User: A leucine at the end of a helix, with a glutamate right beside it, marks this site on the bacterial competence protein TfoX.

The target sequence is: MKNLGPKSREWLASVGVHSWDDVARLGVVETYKMVKEAYPEKVTLNMLYGLQAGLLEIPWNELPQDIKDELKRQVEEM

The starting antibody Fv is: VH: DVKLQESGGGLVQPGGSLKLSCAASGFTFSSYAMSWVRQTPEKRLEWVAYISADGGKTYYPDTVKGRFTISRDNAKNTLYLQMNSLKEDTAMYYCARVLTPAVHILAMAVWGAGTTVTVSS VL: DIQMTQSPSSLSASLGGKVTITCKASQDINKYLAWYQHKPGKGPRLLIHYASTLRPGIPSRFSGSGSGRDYSFSISNLEPEDIATYYCLQFYDLYTFGGGTKLEIK

How do they meet?

Advisor: That leucine, target Leu56, lies against heavy Thr100, heavy Leu106 and light Tyr50, numbering each chain sequentially. CDR-H3 reaches across the target's helices, while the light chain meets the acidic target residues Glu57 and Asp66. Every structure and every shift in binding here is computed, and none is confirmed by measurement. Each candidate is compared with the template, the best design so far.

User: What happens with leucine in place of heavy Val103 and valine in place of heavy His104?

Advisor: Predicted affinity decreases sharply. Heavy Val103 rests against target Glu70, Leu71 and Gln74, and heavy His104 against target Ile67. The candidate has no reliable pose, and neither change can be blamed alone.

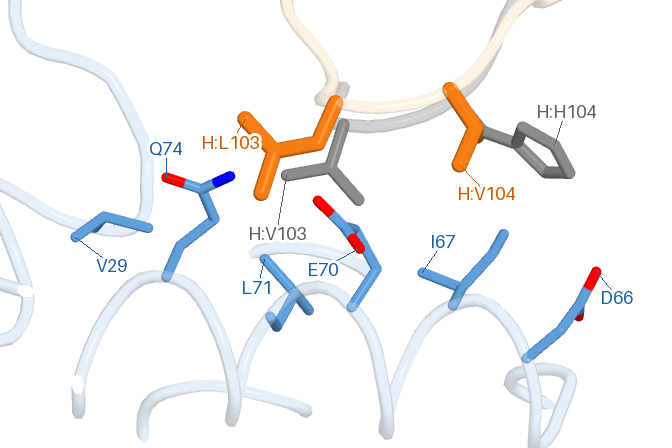
Heavy Leu103 and Val104 near target Ile67, Glu70 and Leu71, with old side chains gray, new ones orange and target residues blue. These views use one predicted model apiece and draw its polar contacts as dashes; the discussion ignores those that don't recur across predictions.

User: And asparagine in place of heavy Pro101?

Advisor: It comes out behind in the prediction. The proline touches target Ala24, and its backbone hydrogen-bonds to target Gln52. The asparagine's placement is uncertain; in this template, the loop may depend on proline's rigidity.

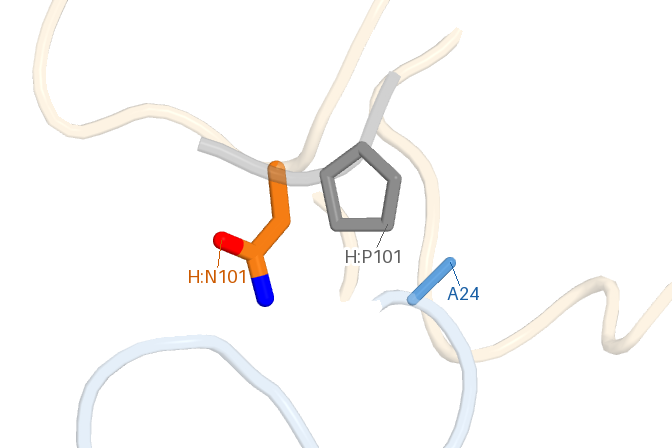
Asparagine in place of heavy Pro101, near target Ala24.

User: What about lysine in place of heavy Thr100?

Advisor: This candidate falls far behind in the prediction. The threonine sits against target Leu55 and Leu56. A long, charged side chain may be hard to accommodate in the loop as it stands, though no dependable pose shows this.

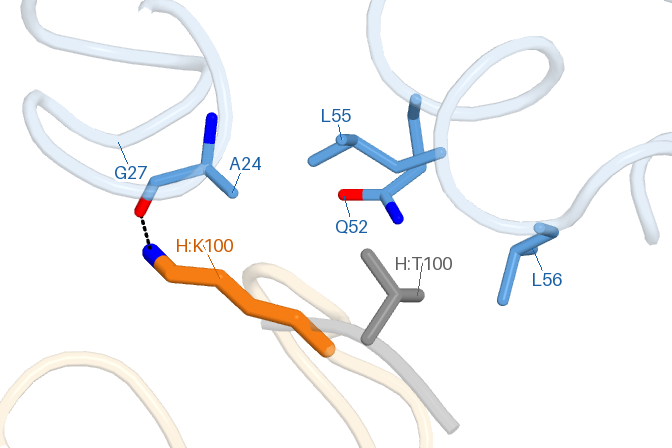
Lysine in place of heavy Thr100, near target Leu55 and Leu56.

User: How does isoleucine in place of heavy Pro101 fare?

Advisor: Predicted affinity decreases. Isoleucine could in principle keep a nonpolar contact with target Ala24, but the complex is poorly defined. Hydrophobicity alone apparently does not replace the proline.

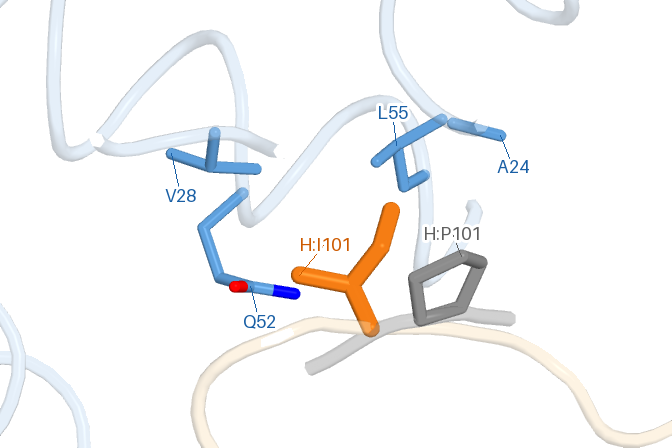
Isoleucine in place of heavy Pro101, near target Ala24 and Gln52.

User: Suppose asparagine in place of heavy Pro101 comes with proline in place of heavy Ala102.

Advisor: The pair comes out far behind in the prediction. Heavy Ala102 only grazes target Gln52. Moving the proline along by one residue may distort the backbone facing that glutamine, but the new arrangement is unresolved.

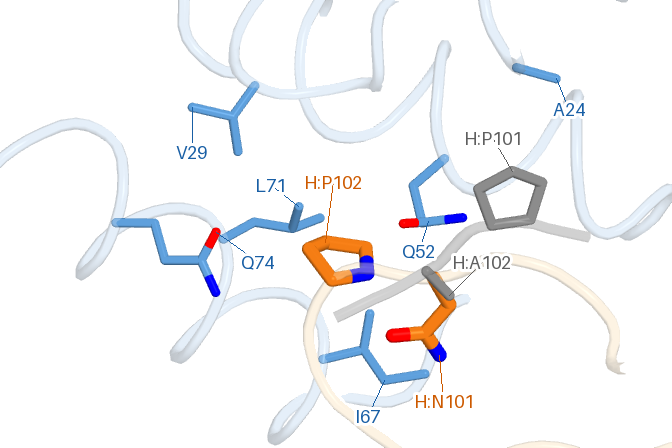
Heavy Asn101 and Pro102 laid onto the template's pose, near target Ala24 and Gln52.

User: What of valine in place of light Tyr50, with tyrosine in place of light Pro56?

Advisor: Predicted affinity is about level, so the template stays. Light Tyr50 lies against target Leu56 and Pro64, and light Pro56 against target Glu57. Their replacements merely brush target Pro64 and Glu57, and the contacts do not explain why this costs so little.

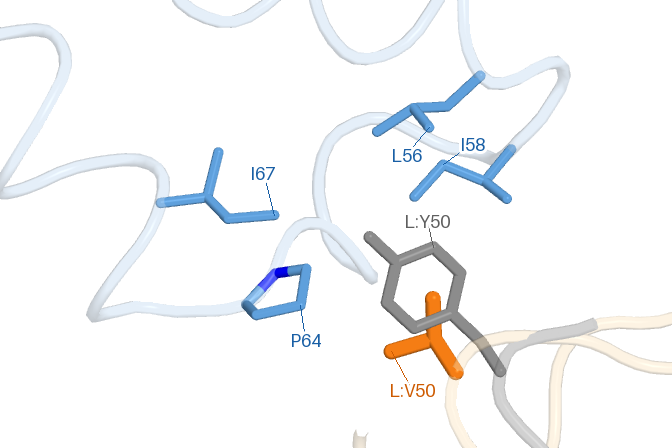
Valine in place of light Tyr50, near target Leu56 and Pro64.

User: And lysine in place of heavy Val103?

Advisor: A large decrease in predicted affinity follows. The valine's contact with target Leu71 suggests a partly nonpolar spot where a charge would be costly to bury. The lysine cannot be placed with confidence.

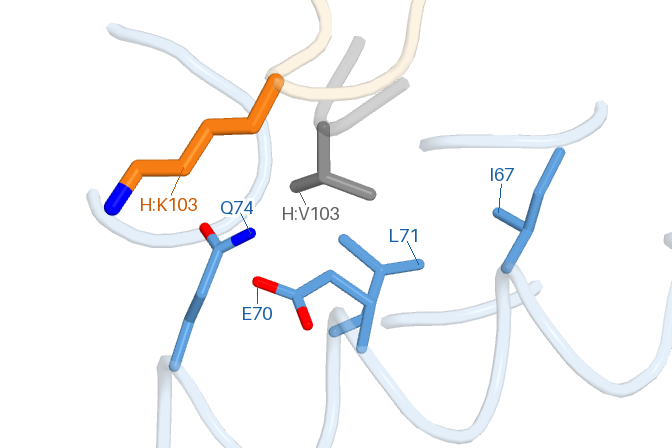
Lysine in place of heavy Val103, near target Glu70 and Leu71.

User: What does arginine in place of heavy Val103 do?

Advisor: It also lands far behind in the prediction, with no trustworthy pose. Although target Glu70 is close, neither positive side chain seems able to make up for the valine's packing.

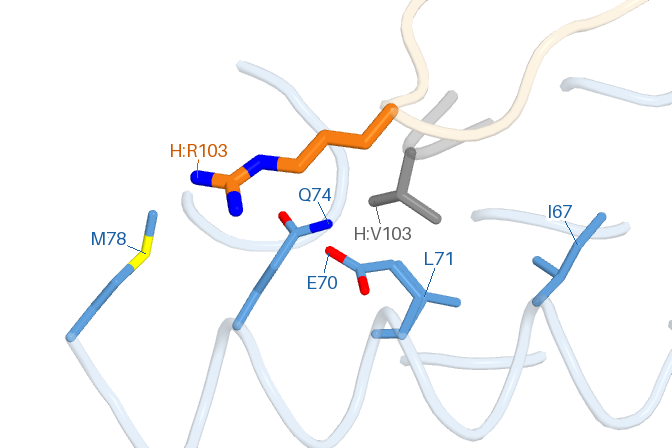
Arginine in place of heavy Val103, near target Glu70, Leu71 and Gln74.

User: How about leucine in place of heavy Pro101, plus arginine in place of light Asn30?

Advisor: Predicted affinity decreases. Light Asn30 hardly reaches target Asp66, and the model is too uncertain to show whether arginine pairs with it. Losing the proline could account for the result, but that change is not isolated.

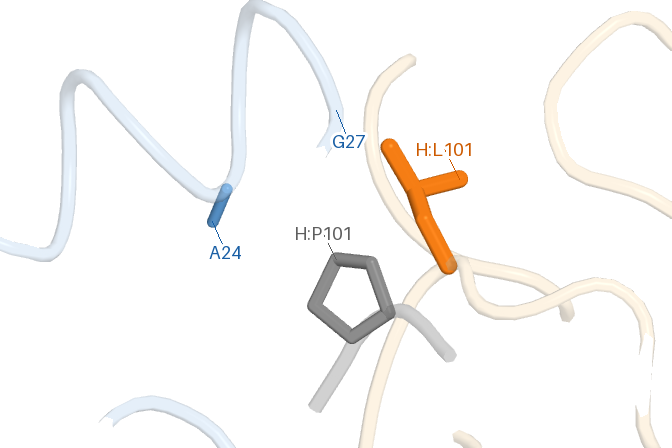
Leucine in place of heavy Pro101, near target Ala24 and Gly27.

User: And leucine in place of heavy Val103, with arginine in place of heavy His104?

Advisor: This candidate comes out ahead in the prediction and becomes the template. The leucine keeps contact with target Glu70 and Leu71, while the arginine retains target Ile67 and adds a salt bridge to target Asp66. The same leucine fares badly beside heavy Val104, so arginine makes the difference between those two candidates, plausibly through that charge pairing.

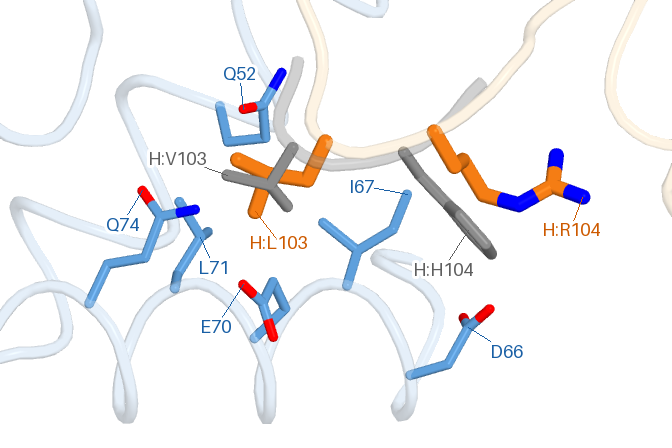
Heavy Leu103 and Arg104 near target Asp66, Ile67, Glu70 and Leu71.

User: What about serine in place of heavy Thr28 and aspartate in place of heavy Leu106?

Advisor: Predicted affinity increases, and both changes carry forward. The serine gives up a hydrogen bond to target Asp21 and most contact with target Arg25; the aspartate only skims target Leu56, where the leucine packs. Elsewhere, heavy Ser31 gains contact with target Ala24 and light Tyr50 with target Leu56 and Ile58, while heavy Thr100 and light His49 lose contacts. The interface may resettle, since the local contacts do not explain the gain.

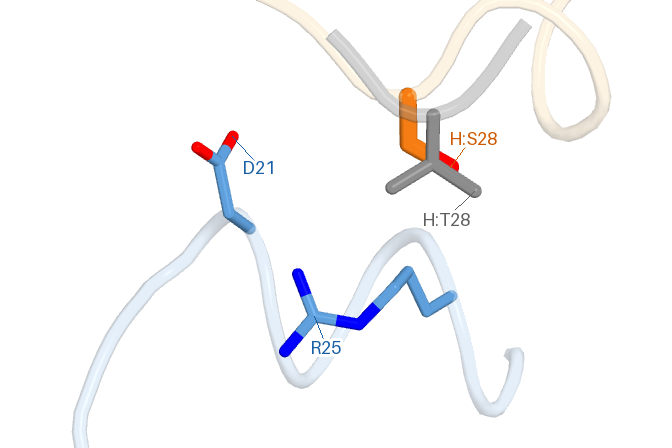
Serine in place of heavy Thr28, near target Asp21 and Arg25.

User: And tryptophan in place of heavy Tyr32?

Advisor: It comes out roughly even in the prediction, so tyrosine stays. Either ring rests on target Ala24, and the larger one finds no new partner.

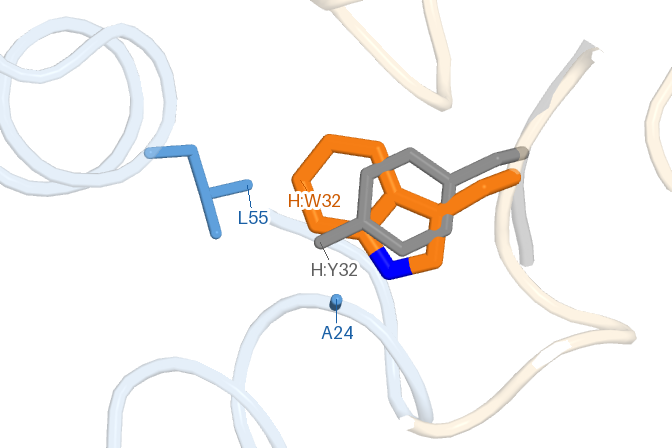
Tryptophan in place of heavy Tyr32, near target Ala24 and Leu55.

User: What follows from alanine in place of heavy Ser31, with lysine in place of heavy Thr100?

Advisor: Predicted affinity increases, making this the template. The alanine keeps the serine's contact with target Ala24. The lysine trades the threonine's contact with target Leu56 for Ala24, and its backbone hydrogen-bonds to target Gln52, as does that of heavy Ala102. Heavy Ser28 also bonds to target Asp21. Since this lysine does poorly in the starting design, its effect appears to depend on the surrounding changes.

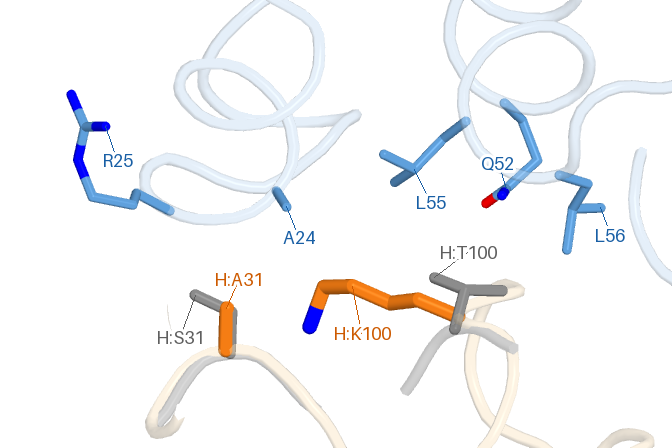
Heavy Ala31 and Lys100 near target Ala24, Gln52 and Leu56.

User: How about histidine in place of light Tyr50 and asparagine in place of light Pro56?

Advisor: Together they come out far behind in the prediction. The histidine keeps target Pro64 and hydrogen-bonds to target Asp66, but loses the tyrosine's packing on target Leu56 and Ile58. The asparagine adds hydrogen bonds to target Glu57, while light Thr53 loses its bond to target Glu62. The new polar contacts may not repay the cost of shedding water, though neither change is isolated.

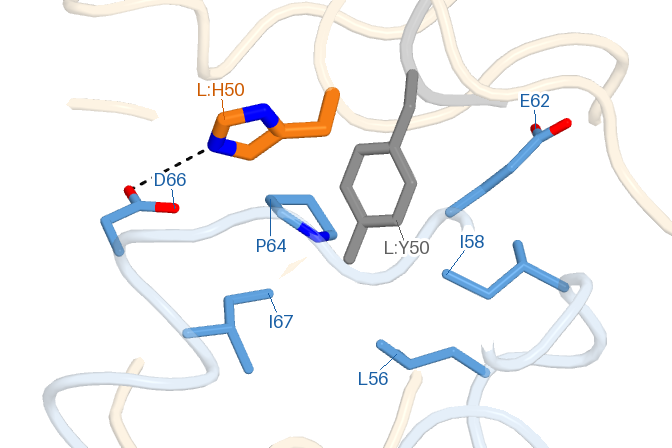
Histidine in place of light Tyr50, near target Leu56, Pro64 and Asp66.

User: And arginine in place of light Thr53, with tyrosine in place of light Arg55?

Advisor: Predicted affinity decreases steeply. Light Thr53 touches target Ile58 and hydrogen-bonds to target Glu62; light Arg55 forms a salt bridge with target Glu57 and bonds to the backbone of target Leu56. No clear pose emerges, possibly because both anchors are disturbed.

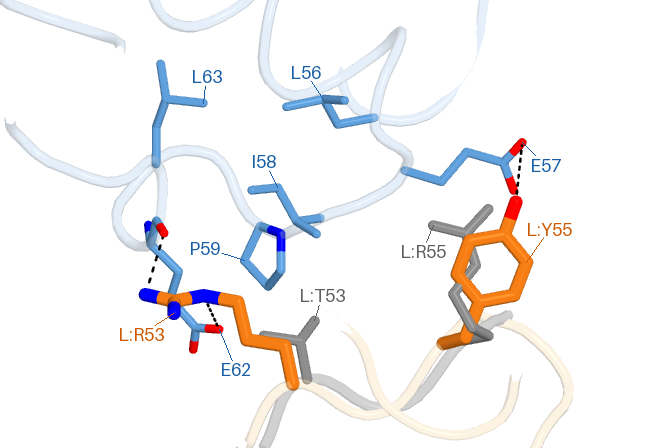
Light Arg53 and Tyr55 near target Leu56, Glu57 and Glu62.

User: What about just leucine in place of light Arg55?

Advisor: That alone puts the candidate far behind in the prediction. Its pose is uncertain, but leucine can supply neither the salt bridge nor the hydrogen bond, which suggests that those interactions matter.

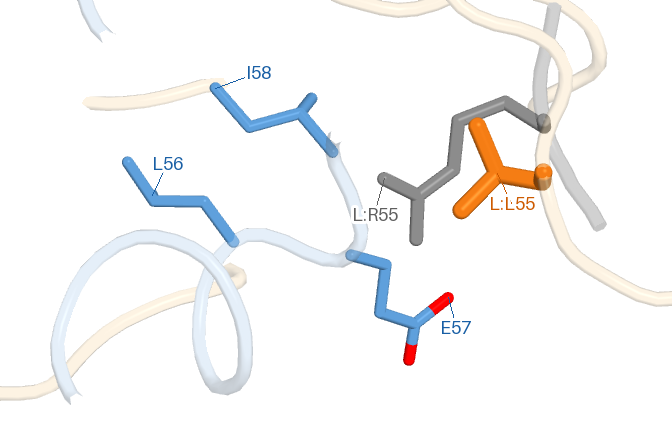
Leucine in place of light Arg55, near target Leu56, Glu57 and Ile58.

User: How does asparagine in place of heavy Pro101 fare on this template?

Advisor: Predicted affinity increases greatly, and the change is kept. The proline here lies against target Leu56, whereas the asparagine only brushes target Gln52, Leu56 and Ile67. The gains appear elsewhere: heavy Ala31 meets target Arg25, heavy Ala102 meets target Val28, and light Asn30 hydrogen-bonds to target Asp66. The same change sets the starting design back, so releasing proline's constraint may help only in the remodelled loop.

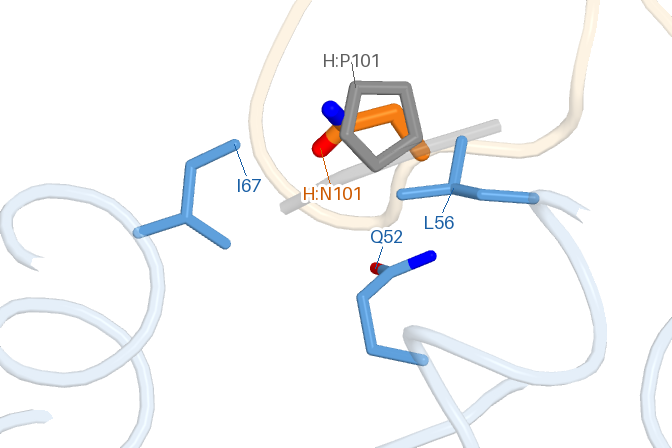
Asparagine in place of heavy Pro101, near target Gln52, Leu56 and Ile67.

User: And asparagine in place of heavy Ser28, with leucine in place of heavy Ala102?

Advisor: The candidate comes out far behind in the prediction. The asparagine loses the serine's hydrogen bonds to target Asp21 and Arg25, and heavy Ala31 also parts from that arginine. The leucine keeps the backbone bond to target Gln52 but touches target Val29 instead of Val28. Either larger side chain might disturb a close fit.

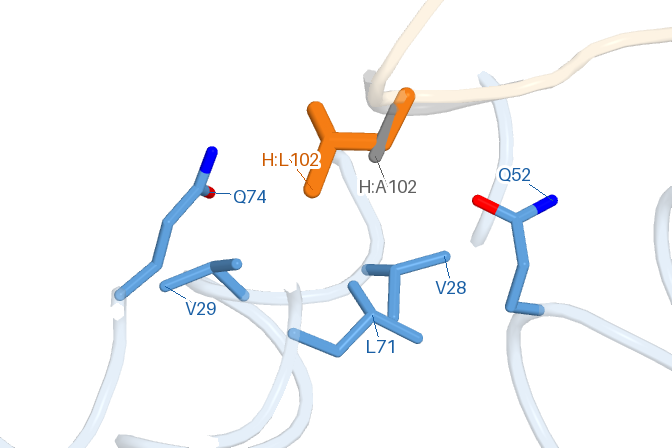
Leucine in place of heavy Ala102, near target Val28, Val29 and Gln52.

User: Which design is best overall?

Advisor: The template carrying heavy Ser28, Ala31, Lys100, Asn101, Leu103, Arg104 and Asp106, with the light chain unchanged. It comes out far ahead of the start in the prediction, with a confidently modelled interface.

Its sequence is: VH: DVKLQESGGGLVQPGGSLKLSCAASGFSFSAYAMSWVRQTPEKRLEWVAYISADGGKTYYPDTVKGRFTISRDNAKNTLYLQMNSLKEDTAMYYCARVLKNALRIDAMAVWGAGTTVTVSS VL: DIQMTQSPSSLSASLGGKVTITCKASQDINKYLAWYQHKPGKGPRLLIHYASTLRPGIPSRFSGSGSGRDYSFSISNLEPEDIATYYCLQFYDLYTFGGGTKLEIK

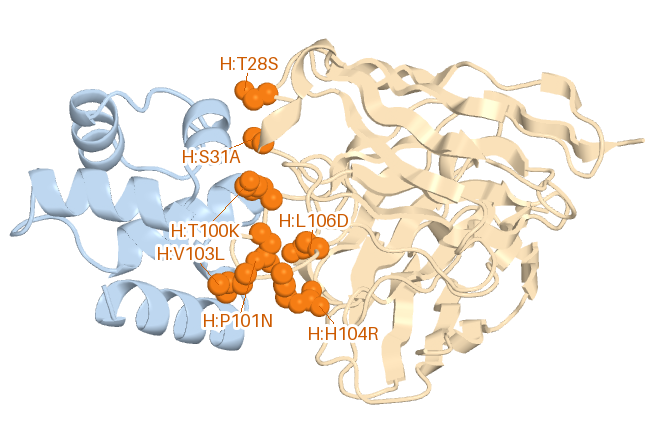
The whole final complex, with the target pale blue, the binder pale orange and side chains that differ from the start as orange spheres.

User: What does this target want from a binder?

Advisor: The predictions favor nonpolar packing bordered by polar anchors. Heavy Leu99, light His49 and light Tyr50 cover target Leu56, while a nonpolar side chain at heavy 103 meets target Ile67 and Leu71. Around them, light Arg55 pairs with target Glu57, light Thr53 bonds to target Glu62, and light Asn30 and Tyr32 bond to target Asp66. Arginine is favored over valine at heavy 104, though its salt bridge is not evident in the final model.

Small residues at heavy 28 and 31 fit against target Asp21, Ala24 and Arg25, and the backbone at heavy 100 and 102 holds target Gln52. Heavy Lys100 and Asn101 are favored only alongside other changes, so a change rejected on one template can merit another look on the next. The predictions disfavor positive charge at heavy 103, removing light Arg55, pairing light His50 with Asn56, and enlarging heavy 28 and 102 together.